# Nanobody substitutions on a helical face of HypA

This site on HypA, a hydrogenase maturation factor from Haloarculaceae, poses a problem of mixed chemistry. Its N-terminal helix displays hydrophobic side chains beside polar and charged ones, so a binder has to cover the former without leaving the latter buried and unpaired.

What follows is a ranked series of nanobody variants. The structures and binding effects are all model predictions, and experiments might show something different.

Target sequence: MHEFSIAAQILDTAREHAEEEGASYVTRLEIEVGEASHVNPRQLETCMDAAKTDTIAAQATVEIETAAPYAECACGWRGEPAVAENALVYAPDLTCPSCGERIDLAGGDSCRLMSLTVSDEVSDTEESADERESGETA

Starting nanobody: QLQLVESGGGLVQAGGSLRLSCTASGSADVMLWFRQGPGKEREFVAVISTSGAFTYYVDSVKGRFTISRDNAKNTLYLQMNSLKSEDTAVYYCAAEIDRGDFYYDYWGKGTRVTVSS

Folding the sequences together gives this model.
């Protein structure tokens, strides 16, 4: 199952980067999931949330974005492949809409870590309860 | 082509222990254990990162199973303790190789574990 593999690798990569920067925590993970990948974004989010709990990313915000598939044809056509709408044939359309030749995906078929944010301290909202007074009488 | 060969399966009484091994024909990135019980779909058991520093387990085996790896020997392990009858399954080693844009998935043929009551 790709979701667990992706989660494990992302979290190990995040740990590695945090150590290289001398940081103690990962606070944000930005992940891109290709729509033509075999990765379910909701399942990946669930895997990430579960797997991060005992790591330096335990408090990290996990942001997942999807990416539309993209293809290029030798004839010069570039774009998003059409979904087959033929009533006689229901299948993904891997045929170039310009020249009719076979096409291959150039993007949107994988999952990858786009960015991460590290910190020496986890942001904490406990300080926002009451404003400290600095006034006094001498 | 990466090849994965599992070993260590067998018959064991409930409460017993068993250690599975999986030898890879070369280096792999993430490695995993899956299992398929009688009449069930294949399910995730555990995953270990390329470095070995990160592990994660399905809830039903947490505290009983330990995944580990020896990268010098290209070998993955699963230590299974406090075995229950529901752990009866064919256990599969899996590996992924990440080349940036593509993931390459490899599967072993499995090793059978039977837990008797």
């Amino acid at each position: 199952m790709h979701e667990f593999s992706i989660a494990a690798q992302i979290l190990d990569t995040a740990r590695e980067h945090a150590e290289e920067e001398g940081a103690s925590y990962v606070t944000r993970l930005e992940i891109e999931v290709g729509e033509a990948s075999h990765v379910n974004p909701r399942q990946l989010e669930t895997c990430m949330d579960a797997a991060k709990t005992d790591t330096i990313a335990a408090q990290a915000t996990v942001e997942i974005e999807t990416a539309a598939p993209y293809a290029e044809c030798a004839c010069g056509w570039r774009g998003e492949p059409a979904v087959a709408e033929n009533a006689l044939v229901y299948a993904p359309d891997l045929t170039c809409p310009s020249c009719g030749e076979r096409i291959d995906l150039a993007g949107g078929d994988s999952c990858r870590l786009m960015s991460l944010t590290v910190s020496d301290e986890v942001s904490d909202t406990e300080e926002s309860a009451d404003e400290r007074e600095s006034g006094e009488t001498a | 082509q990466l090849q994965l060969v599992e070993s260590g399966g067998g018959l064991v009484q409930a409460g017993g222990s068993l250690r599975l091994s999986c030898t890879a024909s070369g280096s792999a990135d993430v490695m995993l254990w899956f299992r398929q019980g009688p009449g069930k779909e294949r399910e995730f058991v555990a995953v270990i990162s390329t470095s070995g520093a990160f592990t994660y387990y399905v809830d039903s085996v947490k505290g009983r199973f330990t995944i580990s790896r020896d990268n010098a020997k290209n070998t993955l392990y699963l230590q299974m303790n406090s075995l229950k009858s529901e752990d009866t399954a064919v256990y599969y080693c899996a590996a992924e190789i990440d080349r940036g844009d593509f993931y390459y998935d490899y599967w072993g043929k499995g090793t059978r574990v039977t837990v008797s009551s």

Numbering is sequential along each chain, with no antibody scheme, and residues belong to the nanobody unless marked as the target's. Each round is compared with the template, meaning the best design so far.

## Round 1: S49N

S49 rests against target D12 and hydrogen-bonds to it. Asparagine here is predicted to be deleterious, and the variant cannot be placed reliably. The longer amide probably fits poorly where a short hydroxyl meets the carboxylate.

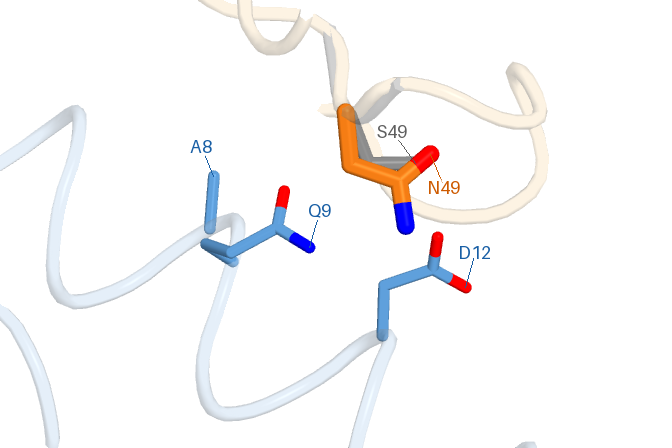
S49N overlaid on the template's pose, with the old side chain gray, the new one orange, and target A8, Q9 and D12 blue. In every panel, a dashed line is a polar contact in that particular model; some don't hold up in repeat predictions, and the text doesn't count them.

## Round 2: V30Y/V47N

V30 touches target S5 and Q9, while V47 covers target A8. The pair underperforms in silico, with no dependable pose. Tyrosine may crowd the helix, or asparagine may put an unpaired amide against a methyl group.

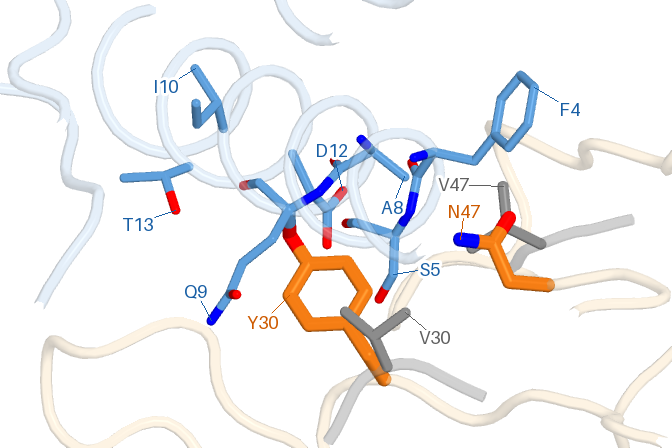
V30Y/V47N near target S5, A8 and Q9.

## Round 3: T50F

T50 hydrogen-bonds to target Q9. Phenylalanine is expected to hurt, and the binding geometry becomes uncertain. A bulky ring with no hydroxyl is presumably a poor partner for the glutamine amide.

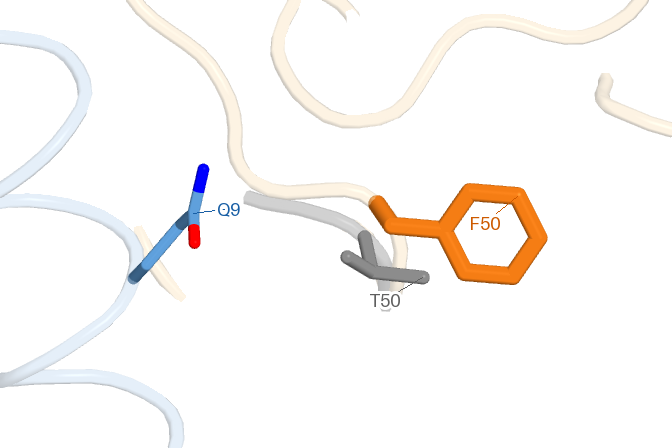
T50F beside target Q9.

## Round 4: L32F/S49M/F54V

L32 grazes target M1 and S5, S49 bonds to target D12, and F54 spans target A8, L11, D12, A51 and T55. The combination is computed to be unfavorable, so the start remains the template. No trustworthy pose emerges, and the cause could be added bulk, the missing hydroxyl or reduced hydrophobic cover.

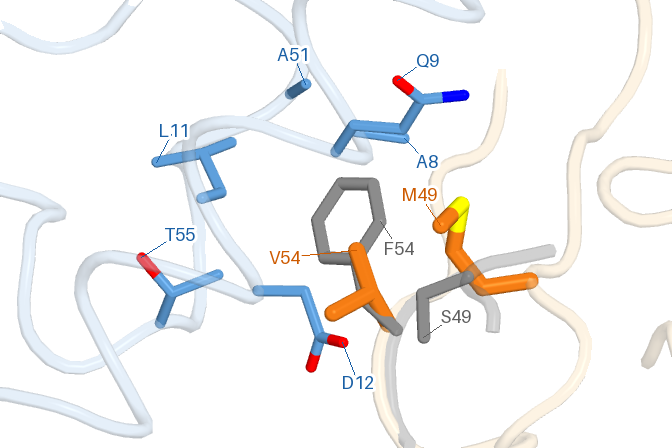
F54V and S49M among target A8, L11, D12, A51 and T55.

## Round 5: F54I/F102Y

F54 covers the patch around target L11, whereas F102 only brushes target D109. The modelled interface improves, and both substitutions enter the template.

I54 keeps target A8, L11, D12 and T55 but gives up target A51, and Y102 has no steady partner. Nearby, S49 gains contact with target A8, and S51 adds a backbone hydrogen bond to target D12. Isoleucine may let this loop settle closer, although neither substitution is tested alone here.

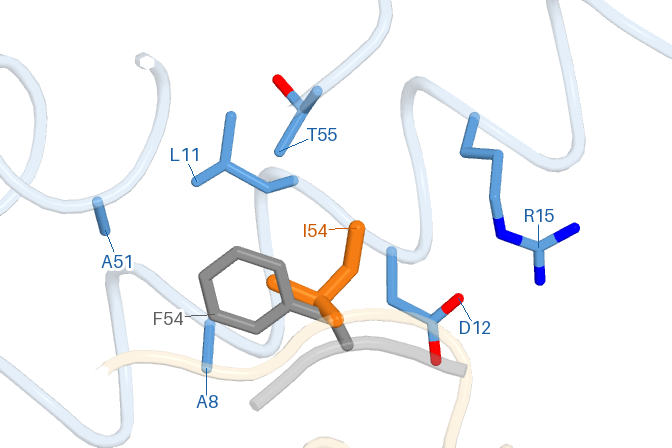
F54I with target A8, L11, D12, A51 and T55.

## Round 6: G52R/I54T/D105Y

G52 has no lasting target contact, I54 sits on the patch around target L11, and D105 skims target M1. The modelled interface deteriorates sharply, leaving no credible pose. Losing glycine's flexibility, making position 54 polar or adding a ring near the target's N-terminus could each contribute.

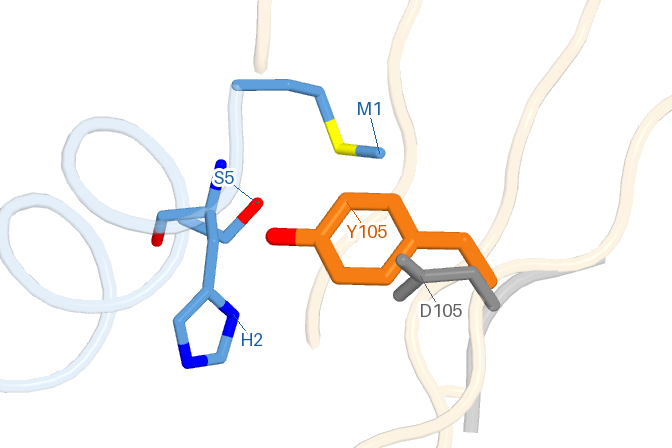
D105Y overlaid on the template's pose, near target M1, H2 and S5.

## Round 7: S49E/E96H

S49 contacts target A8 and bonds to target D12, while E96 bonds to target S5. This pair is predicted to be strongly deleterious, and its placement is unresolved. Glutamate plausibly repels target D12, and histidine may not reproduce the bond that E96 makes.

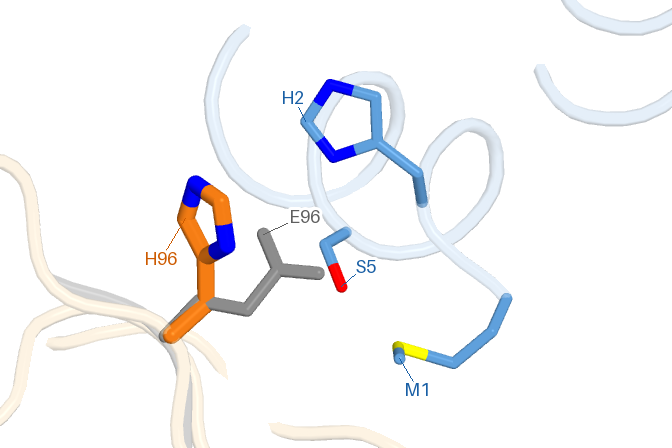
E96H overlaid on the template's pose, beside target M1, H2 and S5.

## Round 8: V30H

V30 leans on target S5. Histidine underperforms badly in silico and yields no reliable complex. The likely reading, consistent with the tyrosine in round 2, is that a ring lacks room here.

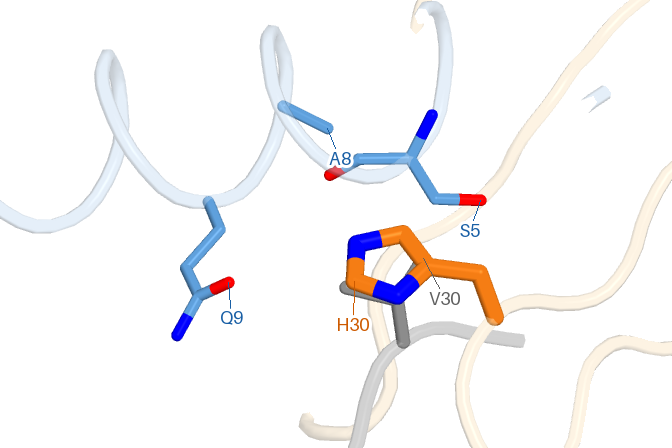
V30H facing target S5, A8 and Q9.

## Round 9: V30A

The same valine, against target S5, now becomes alanine. The substitution is computed to be favorable and is carried forward. A30 touches target S5 and Q9, and T50 gains a backbone hydrogen bond to target Q9. A smaller side chain may allow a closer approach to the helix.

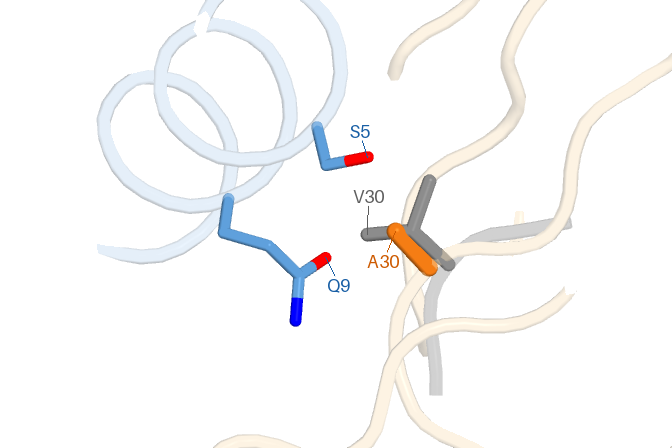
V30A next to target S5 and Q9.

## Round 10: L32Q/E96Q

L32 lightly contacts target F4 and S5, and E96 hydrogen-bonds to target H2 and S5. The pair is predicted to be neutral, so the template stays.

Q32 bonds to target S5 and the backbone of target M1, while Q96 touches target S5 but loses the glutamate's bonds. Elsewhere, D105 gains a bond to target H2 and Y103 reaches target V39. The gains and losses seem to cancel.

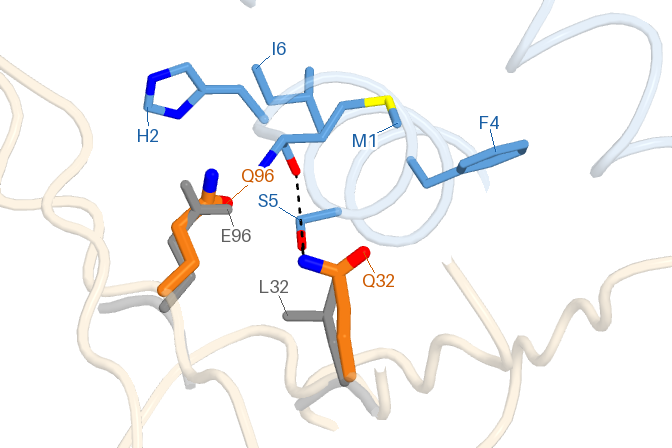
L32Q/E96Q around target M1, H2, F4 and S5.

## Round 11: Y102F

Y102 has no persistent contact with the target. Removing its hydroxyl makes little difference in silico, and tyrosine is retained. F102 lies against target H38, apparently to little effect. This suggests that F54I matters more in round 5.

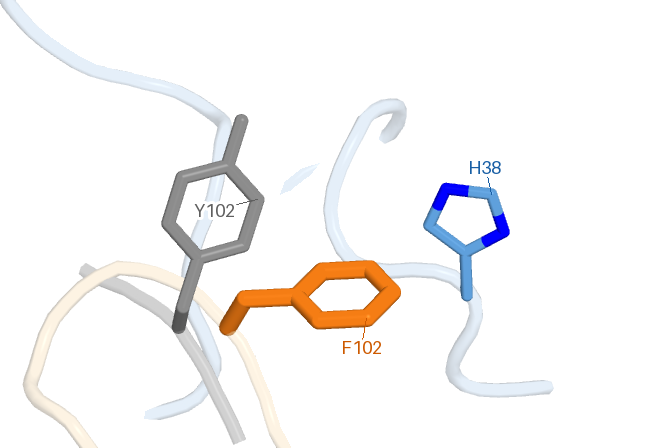
Y102F near target H38.

## Round 12: E96D

E96 bonds to target H2 and S5. Shortening it is computed to be neutral, and the template is unchanged. D96 preserves those bonds and D105 adds one to target H2, so either acid appears able to reach this polar spot.

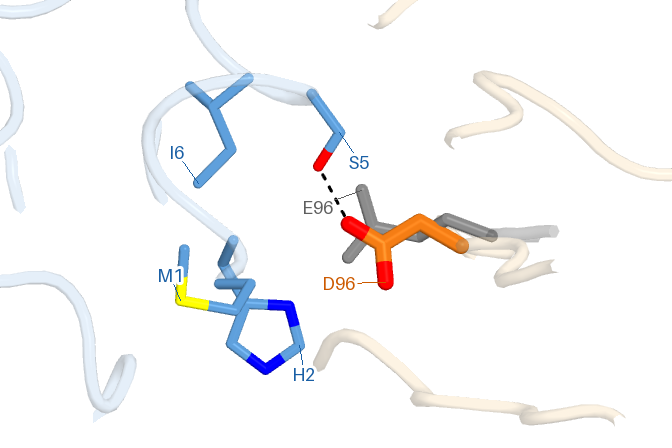
E96D with target M1, H2, S5 and I6.

## Round 13: D29E/Y56R/Y103N

D29 barely reaches target Q9, and Y56 lies on target F4, A50 and A51. Y103 touches target I6 and bonds to the backbone of target C111. Together, the substitutions are expected to hurt severely.

E29 and R56 keep the old neighbors, but N103 loses steady contact. That makes Y103N a natural suspect, though arginine's charge on a hydrophobic patch could also be costly.

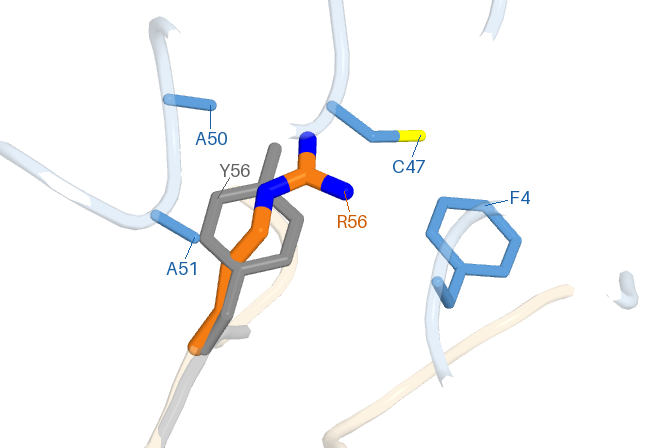
Y56R against target F4, C47, A50 and A51.

## Round 14: A30V/E96D/D98I

A30 contacts target S5 and Q9, E96 bonds to target H2 and S5, and D98 has no stable partner. The set is predicted to be beneficial and becomes the template.

V30 touches only target S5, and T50 loses its backbone bond to target Q9. D96 keeps the acid's bonds, while I98 now rests on target Q9. Further along, D101 meets target R112, and Y102 touches and bonds to target D109. Since E96D alone is neutral and A30V reverses an earlier gain, D98I is the likeliest contributor, but it is never isolated.

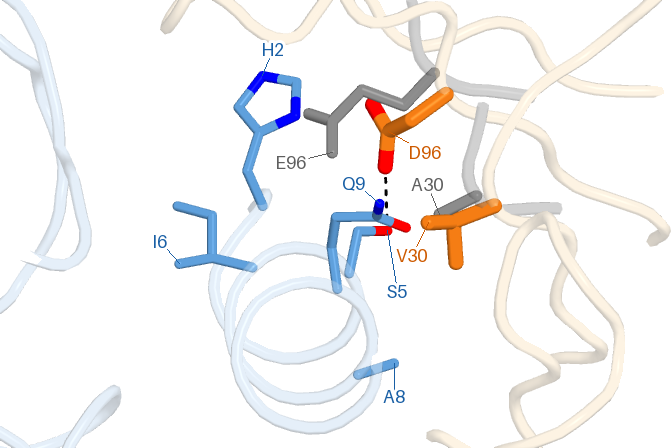
A30V and E96D beside target H2, S5 and Q9.

## Round 15: S49D

S49 still touches target A8 and bonds to target D12. Aspartate is computed to be highly unfavorable, and no convincing pose results. Repulsion between neighboring carboxylates is the probable reason, echoing the glutamate in round 7.

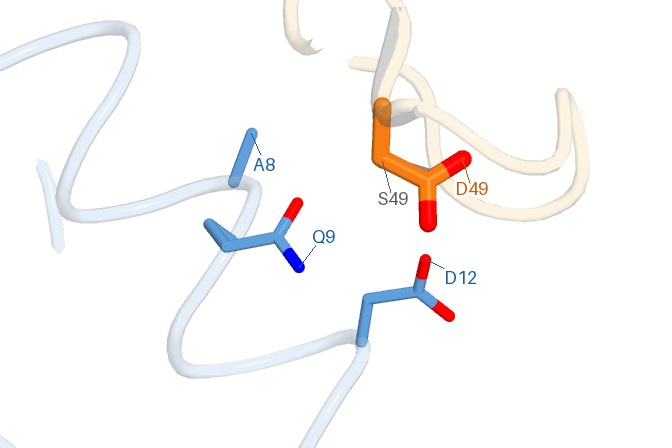
S49D overlaid on the template's pose, with target A8, Q9 and D12.

## Round 16: S49M

Methionine replaces the serine that bonds to target D12. The modelled interface deteriorates, and serine stays. M49 lies across target A8, Q9 and D12 without that bond, and the bonds from T50 to target Q9 and from D96 to target H2 also disappear. Extra packing apparently cannot make up for the disrupted polar network.

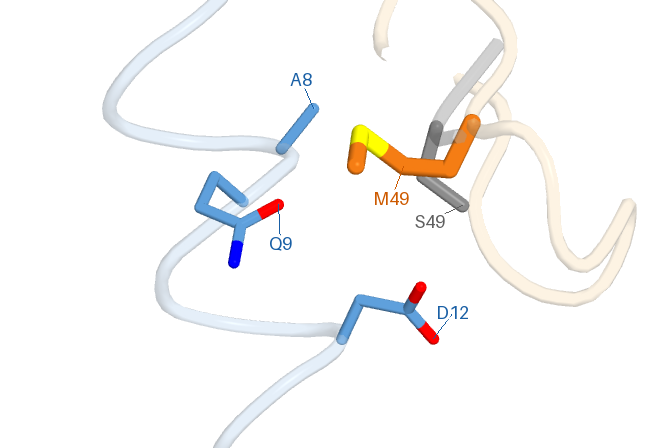
S49M alongside target A8, Q9 and D12.

## The resulting design

The best design overall is the round 14 template, which greatly outperforms the start in silico and has a confidently predicted interface. Its net substitutions are F54I/E96D/D98I/F102Y.

Final nanobody: QLQLVESGGGLVQAGGSLRLSCTASGSADVMLWFRQGPGKEREFVAVISTSGAITYYVDSVKGRFTISRDNAKNTLYLQMNSLKSEDTAVYYCAADIIRGDYYYDYWGKGTRVTVSS

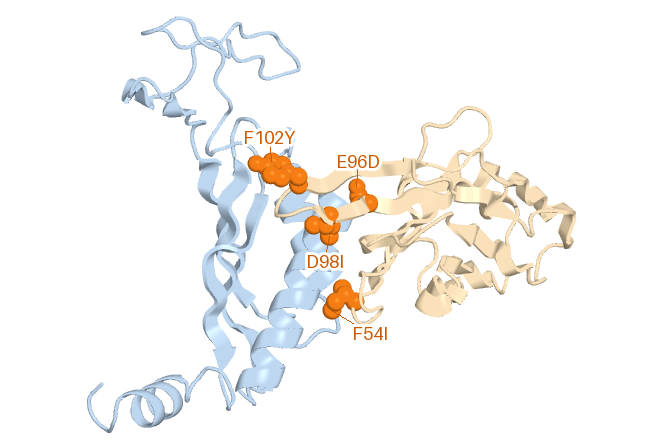
The whole final complex, with the target pale blue, the nanobody pale orange and side chains that differ from the start as orange spheres.

## What this target wants from a binder

The predictions favor short polar side chains facing the helix's polar groups: S49 and S51 at target D12, T50 at target Q9, and D96 at target H2 and S5. Glutamate serves about equally at 96, as does glutamine when paired with Q32.

Around these, the models favor hydrophobic cover, with F34, F44 and Y56 on target F4, V47 on target A8, and I54 on target A8 and L11. I98 covers target Q9, and Y103 lies over target H2, S5 and I6. Support for these positions comes from contacts or combined substitutions, so their individual value is less certain.

Position 30 is best kept small, as alanine or valine. The predictions argue against rings at 30 or 50, against replacing Y56 and Y103 together with charged or small polar residues, and against larger side chains at 49, above all an acid facing target D12.